# Substitutions in a nanobody against phosphoglycerate mutase

Target, phosphoglycerate mutase: MAAYKLVLIRHGESAWNLENRFSGWYDADLSPAGHEEAKHSGQVLRDAGYEFDICFTSVLKRAIRTLWTVLDAIDQMWLLVVRTWRLNERHYGGLTGLNKAETAAKHGEAQDRRYADLTEDQLPSCESLKDTIARALPFWNEEIVPQIKEGKRVLIAAHGNSLRGIINHLEGLSEEAIMELNLPTGIPIVYELSRETHAVPGR

Starting nanobody, numbered sequentially along the chain: QWQLVESGGGLVQAGGSLRLSCTASGFASSPIGMGWYRQTAGNEREWVAFINFGGRTHYADSVKGRFTISRDNAKNTVYLQMNSLKPEDTAVYYCAARGLILGDISWGQGTPVTVSS

The predicted pose of the binder on its target:
Amino acid sequence: MAAYKLVLIRHGESAWNLENRFSGWYDADLSPAGHEEAKHSGQVLRDAGYEFDICFTSVLKRAIRTLWTVLDAIDQMWLLVVRTWRLNERHYGGLTGLNKAETAAKHGEAQDRRYADLTEDQLPSCESLKDTIARALPFWNEEIVPQIKEGKRVLIAAHGNSLRGIINHLEGLSEEAIMELNLPTGIPIVYELSRETHAVPGR
Amino acid sequence: QWQLVESGGGLVQAGGSLRLSCTASGFASSPIGMGWYRQTAGNEREWVAFINFGGRTHYADSVKGRFTISRDNAKNTVYLQMNSLKPEDTAVYYCAARGLILGDISWGQGTPVTVSS
């Protein structure tokens, strides 16, 4: 009987998180505090005895370094790591580098309602949150879920917006809750299917 | 896809209680979680509550504190205990089961709940 284990981690604090700026696809690195968050996350997983078989991450260094730091702490630096742009943070286009609070004051709450549709004039080349989720979902369904169903223990290190759709689904939250979901940096979120919750007729 | 059978709906006075049940069958594996949605005429289905595979529960703000979702793994059944019912809780209540693949959701046929003033 297959059991599975999945761990999701939003990368540690980046320099642009600290400055309250839209990072998106700008390749901002971890802050010193972000490195320590990643190290602590790895130590928590090590102390709990977690081991993995395969890892997934984005192509952005803050996520990749978070993953490396966790793997170092659990002594599994040798694991297969699959990097994909589909797990990249939301692409902010022309918002990239701007201060979030200043942008909200200038443009109002329209920025806070960008889940579904964006006007072309407001945010050229920017993804909505819906767009980010829409590119992450096929990778989850087609590349990650098959590994989980094979019984592999999976670790994913990625970004706040790219993980929201996956976590919303796994938690069973409403579509509206996606907008309110706040993933803390560097805290592992663990999902297990155990025998005590796996009662299936006819097996 | 899971086959879902709801029960427990009906007519109740405001301030009263109902307990909905939903039993899942039809697959070799358990869903990752089960929950309840509701729908009034002319509107989209509204998420109400969900209980995931590990037993973690979530509620819509409109029902938090009044509704309780629970699960009996031996019976493969989820329950929604609805207390302090209000006329605005009147809806058709649908059970839902989610699979590991995003978008893999099974629905029951719905059970009507009417709350009279």

All structures and binding outcomes here are computed predictions, not measurements.

## Design 1: I101A

Ile101, in the binder's CDR3 loop, rests against target Asn141 and is shortened to alanine. The modelled interaction gets much stronger than in the starting nanobody, and this design becomes the reference, the one on which further substitutions are made and judged.

Ala101 touches target Val145, and its backbone forms a hydrogen bond with target His169. Isoleucine branches right beside the main chain, so removing it may let the loop settle more closely against the target helices.

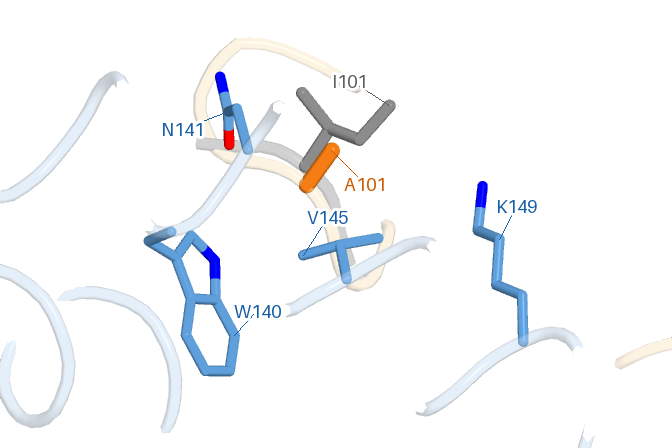
I101A beside target Trp140, Asn141, Val145 and Lys149, with the old side chain in gray, the new one in orange and target residues in blue. Throughout, dashed lines are the polar contacts of just the one model drawn; only those that persist from model to model count as bonds in the text.

## Design 2: L100Y

The neighboring binder residue, Leu100, lies among target Tyr4, Trp140, Val145, Ile148 and Lys149, with backbone hydrogen bonds to Trp140 and His169. With tyrosine here, the design ranks far worse than the reference.

Tyr100 keeps the backbone bonds but trades target Tyr4 and Lys149 for Leu170 and Leu193. Binder His58 also loses its hydrogen bond to the backbone of target Glu171. The pocket around position 100 is largely nonpolar, so burying a hydroxyl there may be costly.

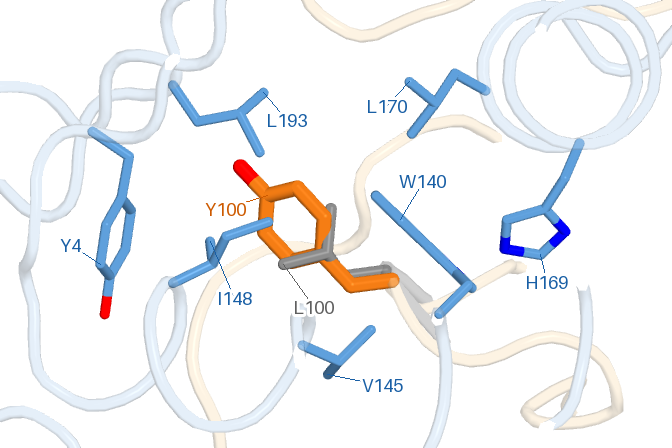
L100Y among target Tyr4, Trp140, Val145, Ile148, Leu170 and Leu193.

## Design 3: L100G/D104T

Glycine replaces binder Leu100 in that same pocket, while threonine replaces Asp104, a CDR3 residue with no consistent target contact. The pair ranks far worse and is dropped.

The binder cannot be placed reliably, leaving no new contacts to interpret. Glycine would empty the pocket and loosen the loop, which is a plausible cause, though its effect cannot be separated from that of D104T.

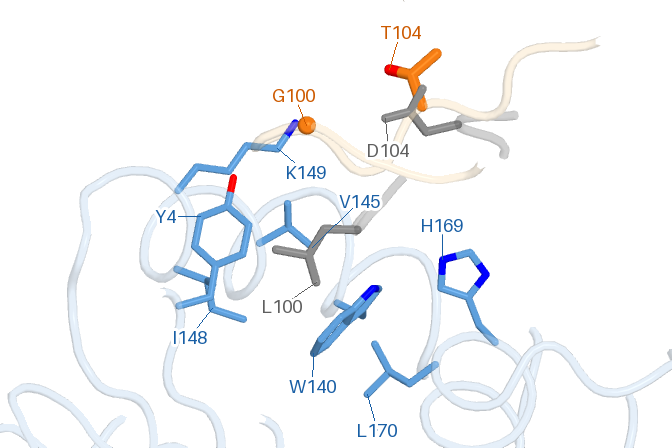
L100G/D104T laid onto the reference pose, near target Tyr4, Trp140, Val145, Ile148 and His169.

## Design 4: L100W

Binder Leu100, seated against target Trp140, Val145 and Ile148, now becomes tryptophan. The ranking is essentially unchanged, and the reference keeps leucine.

Trp100 preserves the leucine's contacts and extends to target Leu170 and Leu193, while binder Leu102 picks up target Trp140. The pocket appears to have room for a large ring, so size alone is unlikely to explain the tyrosine result. The added contacts bring no evident gain.

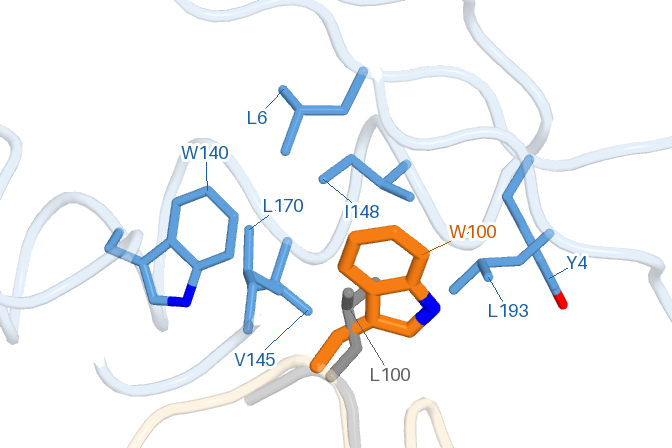
L100W with target Tyr4, Leu6, Trp140, Val145, Ile148, Leu170 and Leu193.

## Design 5: R56A/R98H

Two binder arginines change: Arg56 in CDR2, which forms a salt bridge with target Glu171, and Arg98 in CDR3, which lies against target His169 and Gly172. The modelled interaction gets much weaker, so both arginines stay.

Ala56 only grazes Glu171, His98 has no lasting contact, and binder Trp47 comes away from target Leu173. Loss of the charge pair and loss of reach at position 98 could both contribute.

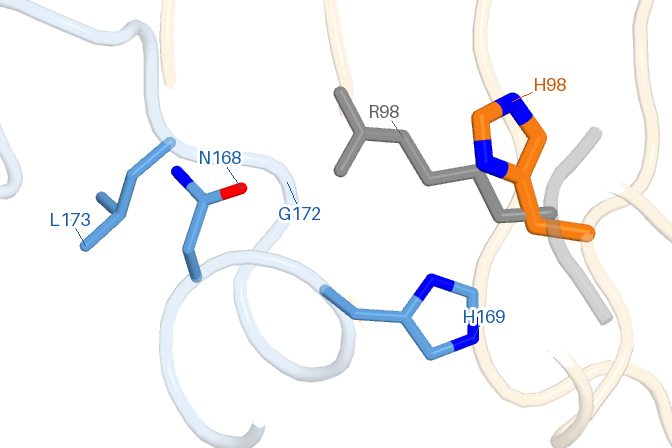
R98H near target Asn168, His169, Gly172 and Leu173.

## Design 6: R98M

Binder Arg98 changes alone, putting methionine at its place beside target His169 and Gly172. This design also ranks far below the reference.

Met98 makes only marginal contact with His169. Binder Ala101 loses its backbone hydrogen bond to that residue, and binder Trp47 loses target Leu173. Methionine is long and flexible but lacks arginine's charged, hydrogen-bonding tip, which may help hold this part of the interface together.

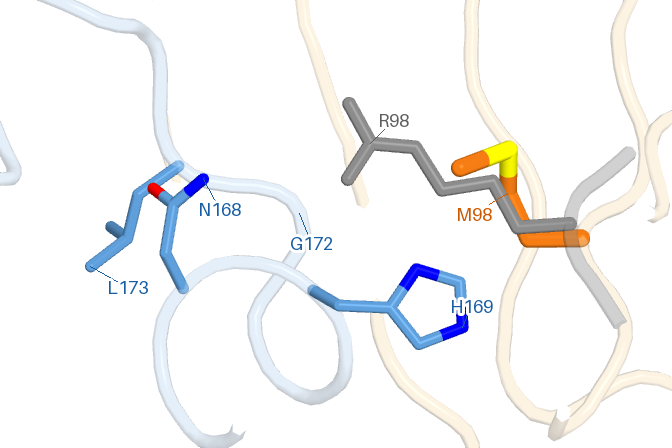
R98M beside target Asn168, His169, Gly172 and Leu173.

## Design 7: R56G/A101Y

Binder Arg56, the partner of target Glu171, becomes glycine, and Ala101, next to target Val145, becomes tyrosine. The result is a much weaker modelled interaction, and neither substitution is kept.

Gly56 has no stable contact. Tyr101 retains the backbone bond to target His169 and touches Asn141, Val145 and Lys149, while binder Leu102 gains target Trp140. The cost could lie in the missing salt bridge, a more flexible CDR2 or the bulk at position 101.

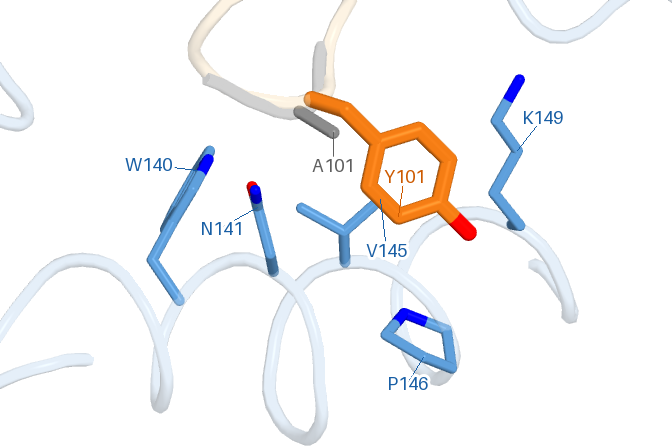
A101Y with target Trp140, Asn141, Val145, Pro146 and Lys149.

## Design 8: H58E

In CDR2, binder His58 hydrogen-bonds to the backbone of target Glu171 and sits against Glu171 and Leu173. Substituting glutamate makes the design rank far worse.

The binder shifts on the target, leaving Glu58 in faint contact with target Ser194. Binder Trp47 loses its hydrogen bond to the backbone of target Gly172, along with its contacts to Leu173 and Ser174. Repulsion between the new carboxylate and Glu171 is a likely trigger.

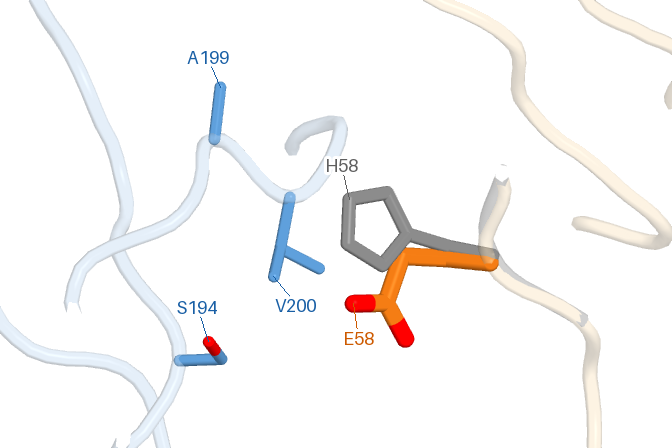
H58E with the old binder laid onto the new pose, near target Ser194, Ala199 and Val200.

## Design 9: L102Y

Tyrosine replaces binder Leu102, a CDR3 residue that touches target Leu137 and His169 and bonds through its backbone to Asn141. The modelled interaction gets stronger, and the reference now carries I101A/L102Y.

Tyr102 has the same partners as leucine, so the contacts do not explain the gain. Its flat ring may simply cover this helical surface better.

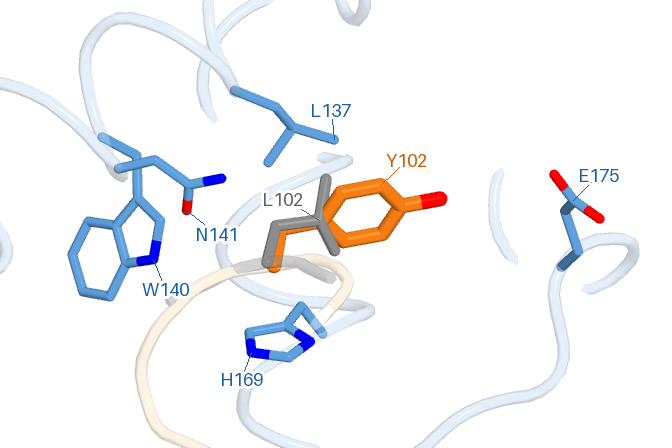
L102Y beside target Leu137, Trp140, Asn141, His169 and Glu175.

## Design 10: I32W

Binder Ile32, in CDR1, leans on target His169 and Leu170 and is enlarged to tryptophan. The design ranks worse than the new reference.

Trp32 hydrogen-bonds to the backbone of target Leu170 and reaches Tyr191 and Leu193, and binder Arg56 gains contact with target Glu171. However, binder Asn52 loses its hydrogen bond to Glu171, and binder Phe53 and Arg98 lose target Leu193 and His169, respectively. The large ring seems to make its contacts at its neighbors' expense.

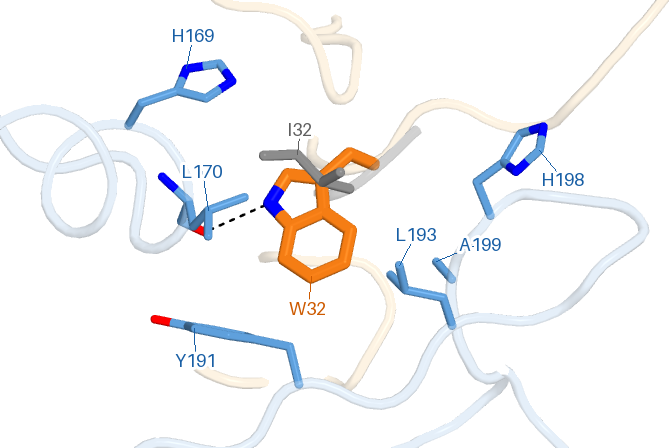
I32W among target His169, Leu170, Tyr191 and Leu193.

## Design 11: I32P/L100F

Proline takes the place of binder Ile32, beside target His169 and Leu170, and phenylalanine that of Leu100, in the pocket by target Trp140. Together they weaken the modelled interaction sharply and are set aside.

Pro32 only brushes target Leu193. Phe100 keeps its backbone bonds and touches target Tyr4, Val145 and Ile148, but no longer packs against Trp140 or Lys149. Binder Ser29 gains target Tyr4, while binder Trp47 loses target Leu173. Proline may distort CDR1, but either substitution could be responsible.

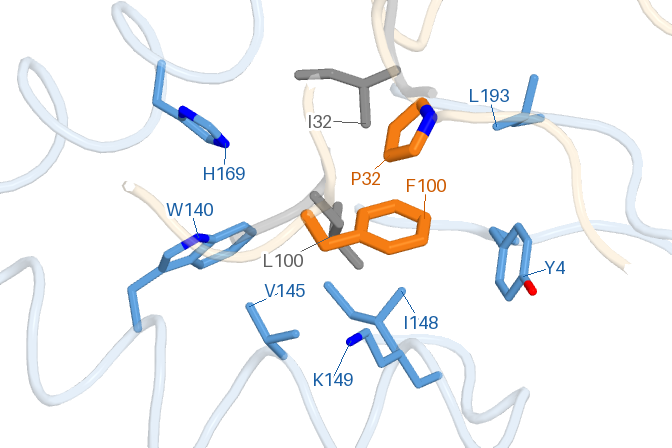
I32P/L100F with target Tyr4, Trp140, Val145, Ile148, His169 and Leu193.

## Design 12: G26Y

Binder Gly26, in CDR1, has no regular contact with the target. With tyrosine in its place, the design ranks level with the reference, which stays as it is.

Tyr26 reaches target Val200 and Pro201, near the end of the chain. This peripheral stretch may be too exposed or mobile for the contact to matter.

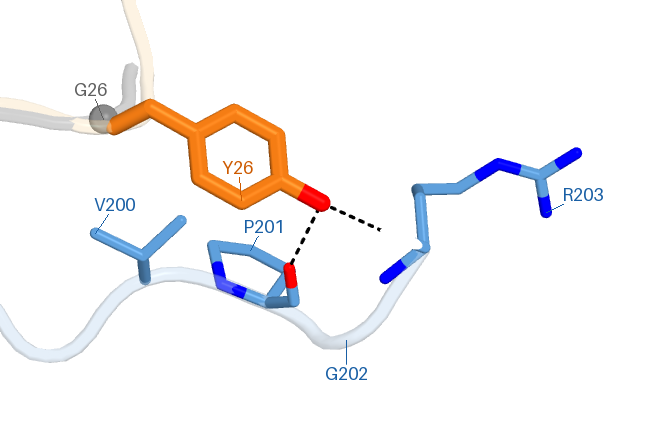
G26Y near target Val200, Pro201, Gly202 and Arg203.

## Design 13: R98W

In the current reference, binder Arg98 lies along target His169 and Gly172 and also hydrogen-bonds to the backbone of Leu173. Exchanging it for tryptophan leaves the modelled interaction far weaker.

Trp98 retains only His169, and binder Trp47 again parts from target Leu173. Aromatic bulk serves no better than methionine, suggesting that the site depends on arginine's combination of reach and a polar, charged end.

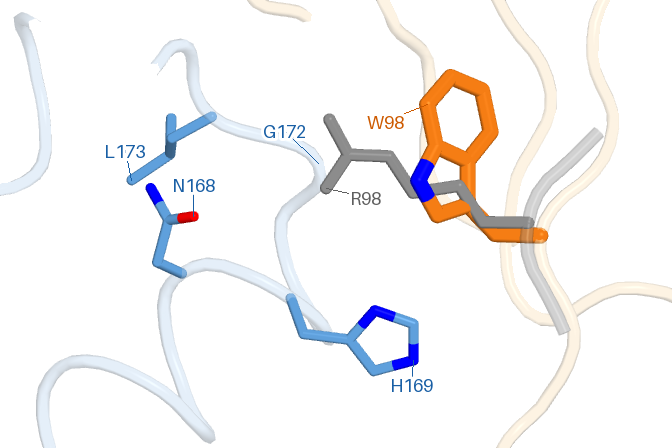
R98W with target Asn168, His169, Gly172 and Leu173.

## Design 14: F27Y

Binder Phe27, in CDR1, skims target Thr197 and His198 and gains a hydroxyl on becoming tyrosine. The ranking holds steady, and the substitution is not carried forward.

Tyr27 makes no persistent contact, so the original glancing contact probably contributes little.

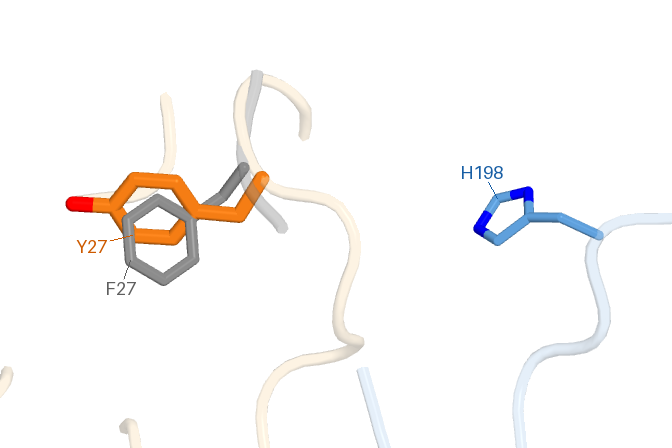
F27Y near target His198.

## Design 15: A28T/I32F

Two binder CDR1 residues change: Ala28, at the fringe of target Thr197 and His198, and Ile32, against target His169 and Leu170. This combination ranks worse, and the reference stands.

Thr28 has no settled contact, and Phe32 touches Leu170 and Leu193 but not His169. Binder Arg56 gains target Glu171, while binder Arg98 loses target Gly172. The resemblance to I32W suggests that an aromatic ring fits poorly here, although A28T is not tested alone.

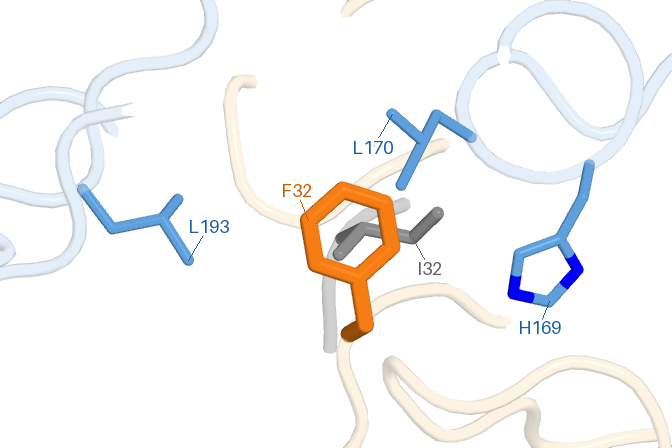
I32F beside target His169, Leu170 and Leu193.

## Design 16: G99A

Binder Gly99, whose backbone hydrogen-bonds to target His169, receives a methyl group as alanine. The design falls far below the reference in rank.

No dependable pose emerges, so contacts offer no explanation. Glycine allows backbone angles and close approaches that other residues resist, and CDR3 may need that freedom here.

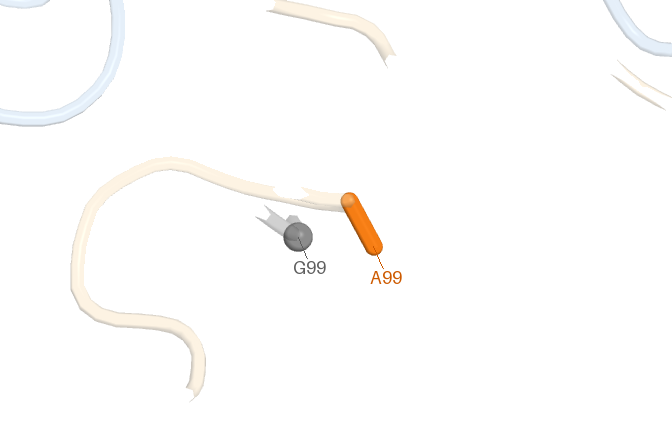
G99A laid onto the reference pose, with no target residue close enough to draw.

## Design 17: L100V

Valine shortens binder Leu100, which contacts target Trp140, Val145, Ile148 and Lys149. The modelled interaction is about as strong as before, and leucine remains in the reference.

Val100 keeps those contacts and the backbone bonds to target Trp140 and His169. The pocket seems to accept hydrophobic side chains of quite different sizes.

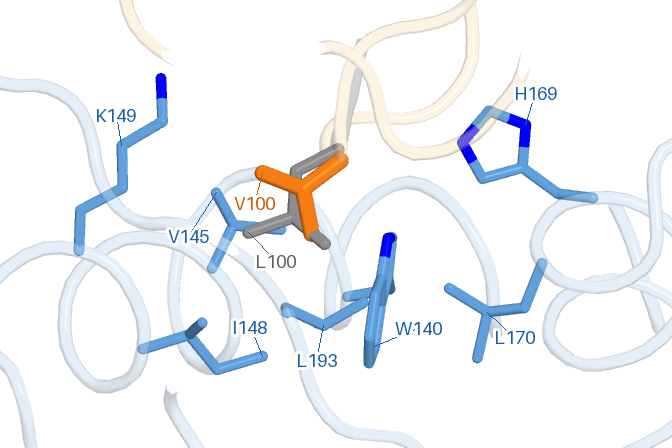
L100V among target Trp140, Val145, Ile148, Lys149 and His169.

## Design 18: N52V/L100W

Binder Asn52, a CDR2 residue hydrogen-bonded to target Glu171, becomes valine, and Leu100, in the pocket by target Trp140, becomes tryptophan. The design ranks better and takes over as the reference.

Val52 rests against target Glu171 and Tyr191. Trp100 keeps the leucine's contacts and adds target Tyr4, Leu6, Leu170 and Leu193. Binder Ile32 and Phe53 lose target His169 and Leu193, respectively, and binder His58 loses its bond to the Glu171 backbone. Broader nonpolar packing may outweigh these losses. L100W alone is neutral in an earlier background and N52V is never tested alone, so the gain belongs to the pair.

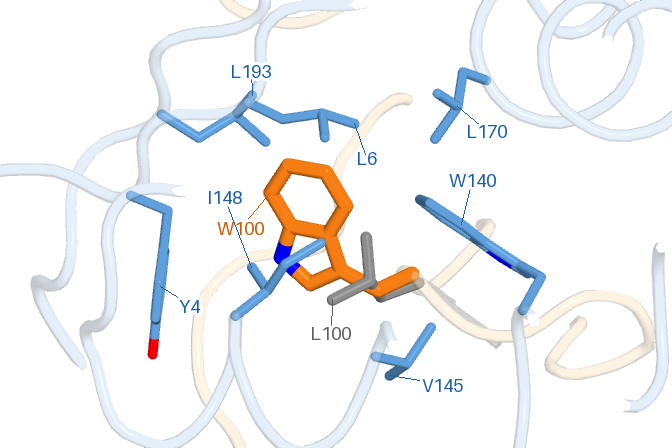
L100W surrounded by target Tyr4, Leu6, Trp140, Val145, Ile148, Leu170 and Leu193.

## N52V/L100W/I101A/L102Y

Design 18 is the best of the series, with a modelled interaction far stronger than that of the starting nanobody.

Its sequence: QWQLVESGGGLVQAGGSLRLSCTASGFASSPIGMGWYRQTAGNEREWVAFIVFGGRTHYADSVKGRFTISRDNAKNTVYLQMNSLKPEDTAVYYCAARGWAYGDISWGQGTPVTVSS

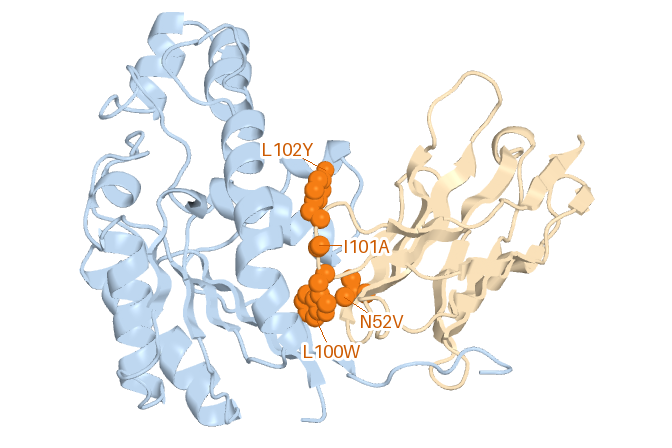
The whole complex, with the target in pale blue, the binder in pale orange and the N52V/L100W/I101A/L102Y side chains as orange spheres.

## What this target wants from a binder

The predictions favor a CDR3 whose backbone, from position 99 to 102, hydrogen-bonds to target Trp140, Asn141 and His169. They prefer arginine at 98, glycine at 99, alanine over isoleucine at 101 and tyrosine over leucine at 102. Position 100 suits a hydrophobic side chain in the pocket by target Trp140, Val145 and Ile148: leucine, valine and tryptophan rank similarly, and the best design pairs tryptophan with valine at 52.

Alongside CDR3, binder Trp47, Phe50, Val52 and His58 cover the target from Glu171 to Ser174, and binder Ile32 supplies a medium-sized aliphatic contact with target Leu170. Tyrosine at the peripheral binder positions 26 or 27 makes little difference.

The predictions disfavor replacing binder Arg98 or Gly99, putting tyrosine at 100, enlarging position 32 to tryptophan, and placing glutamate at 58 beside target Glu171. Designs that remove binder Arg56, put glycine or phenylalanine at 100, or put proline or phenylalanine at 32 also rank worse, though each carries a second substitution that may share the cost.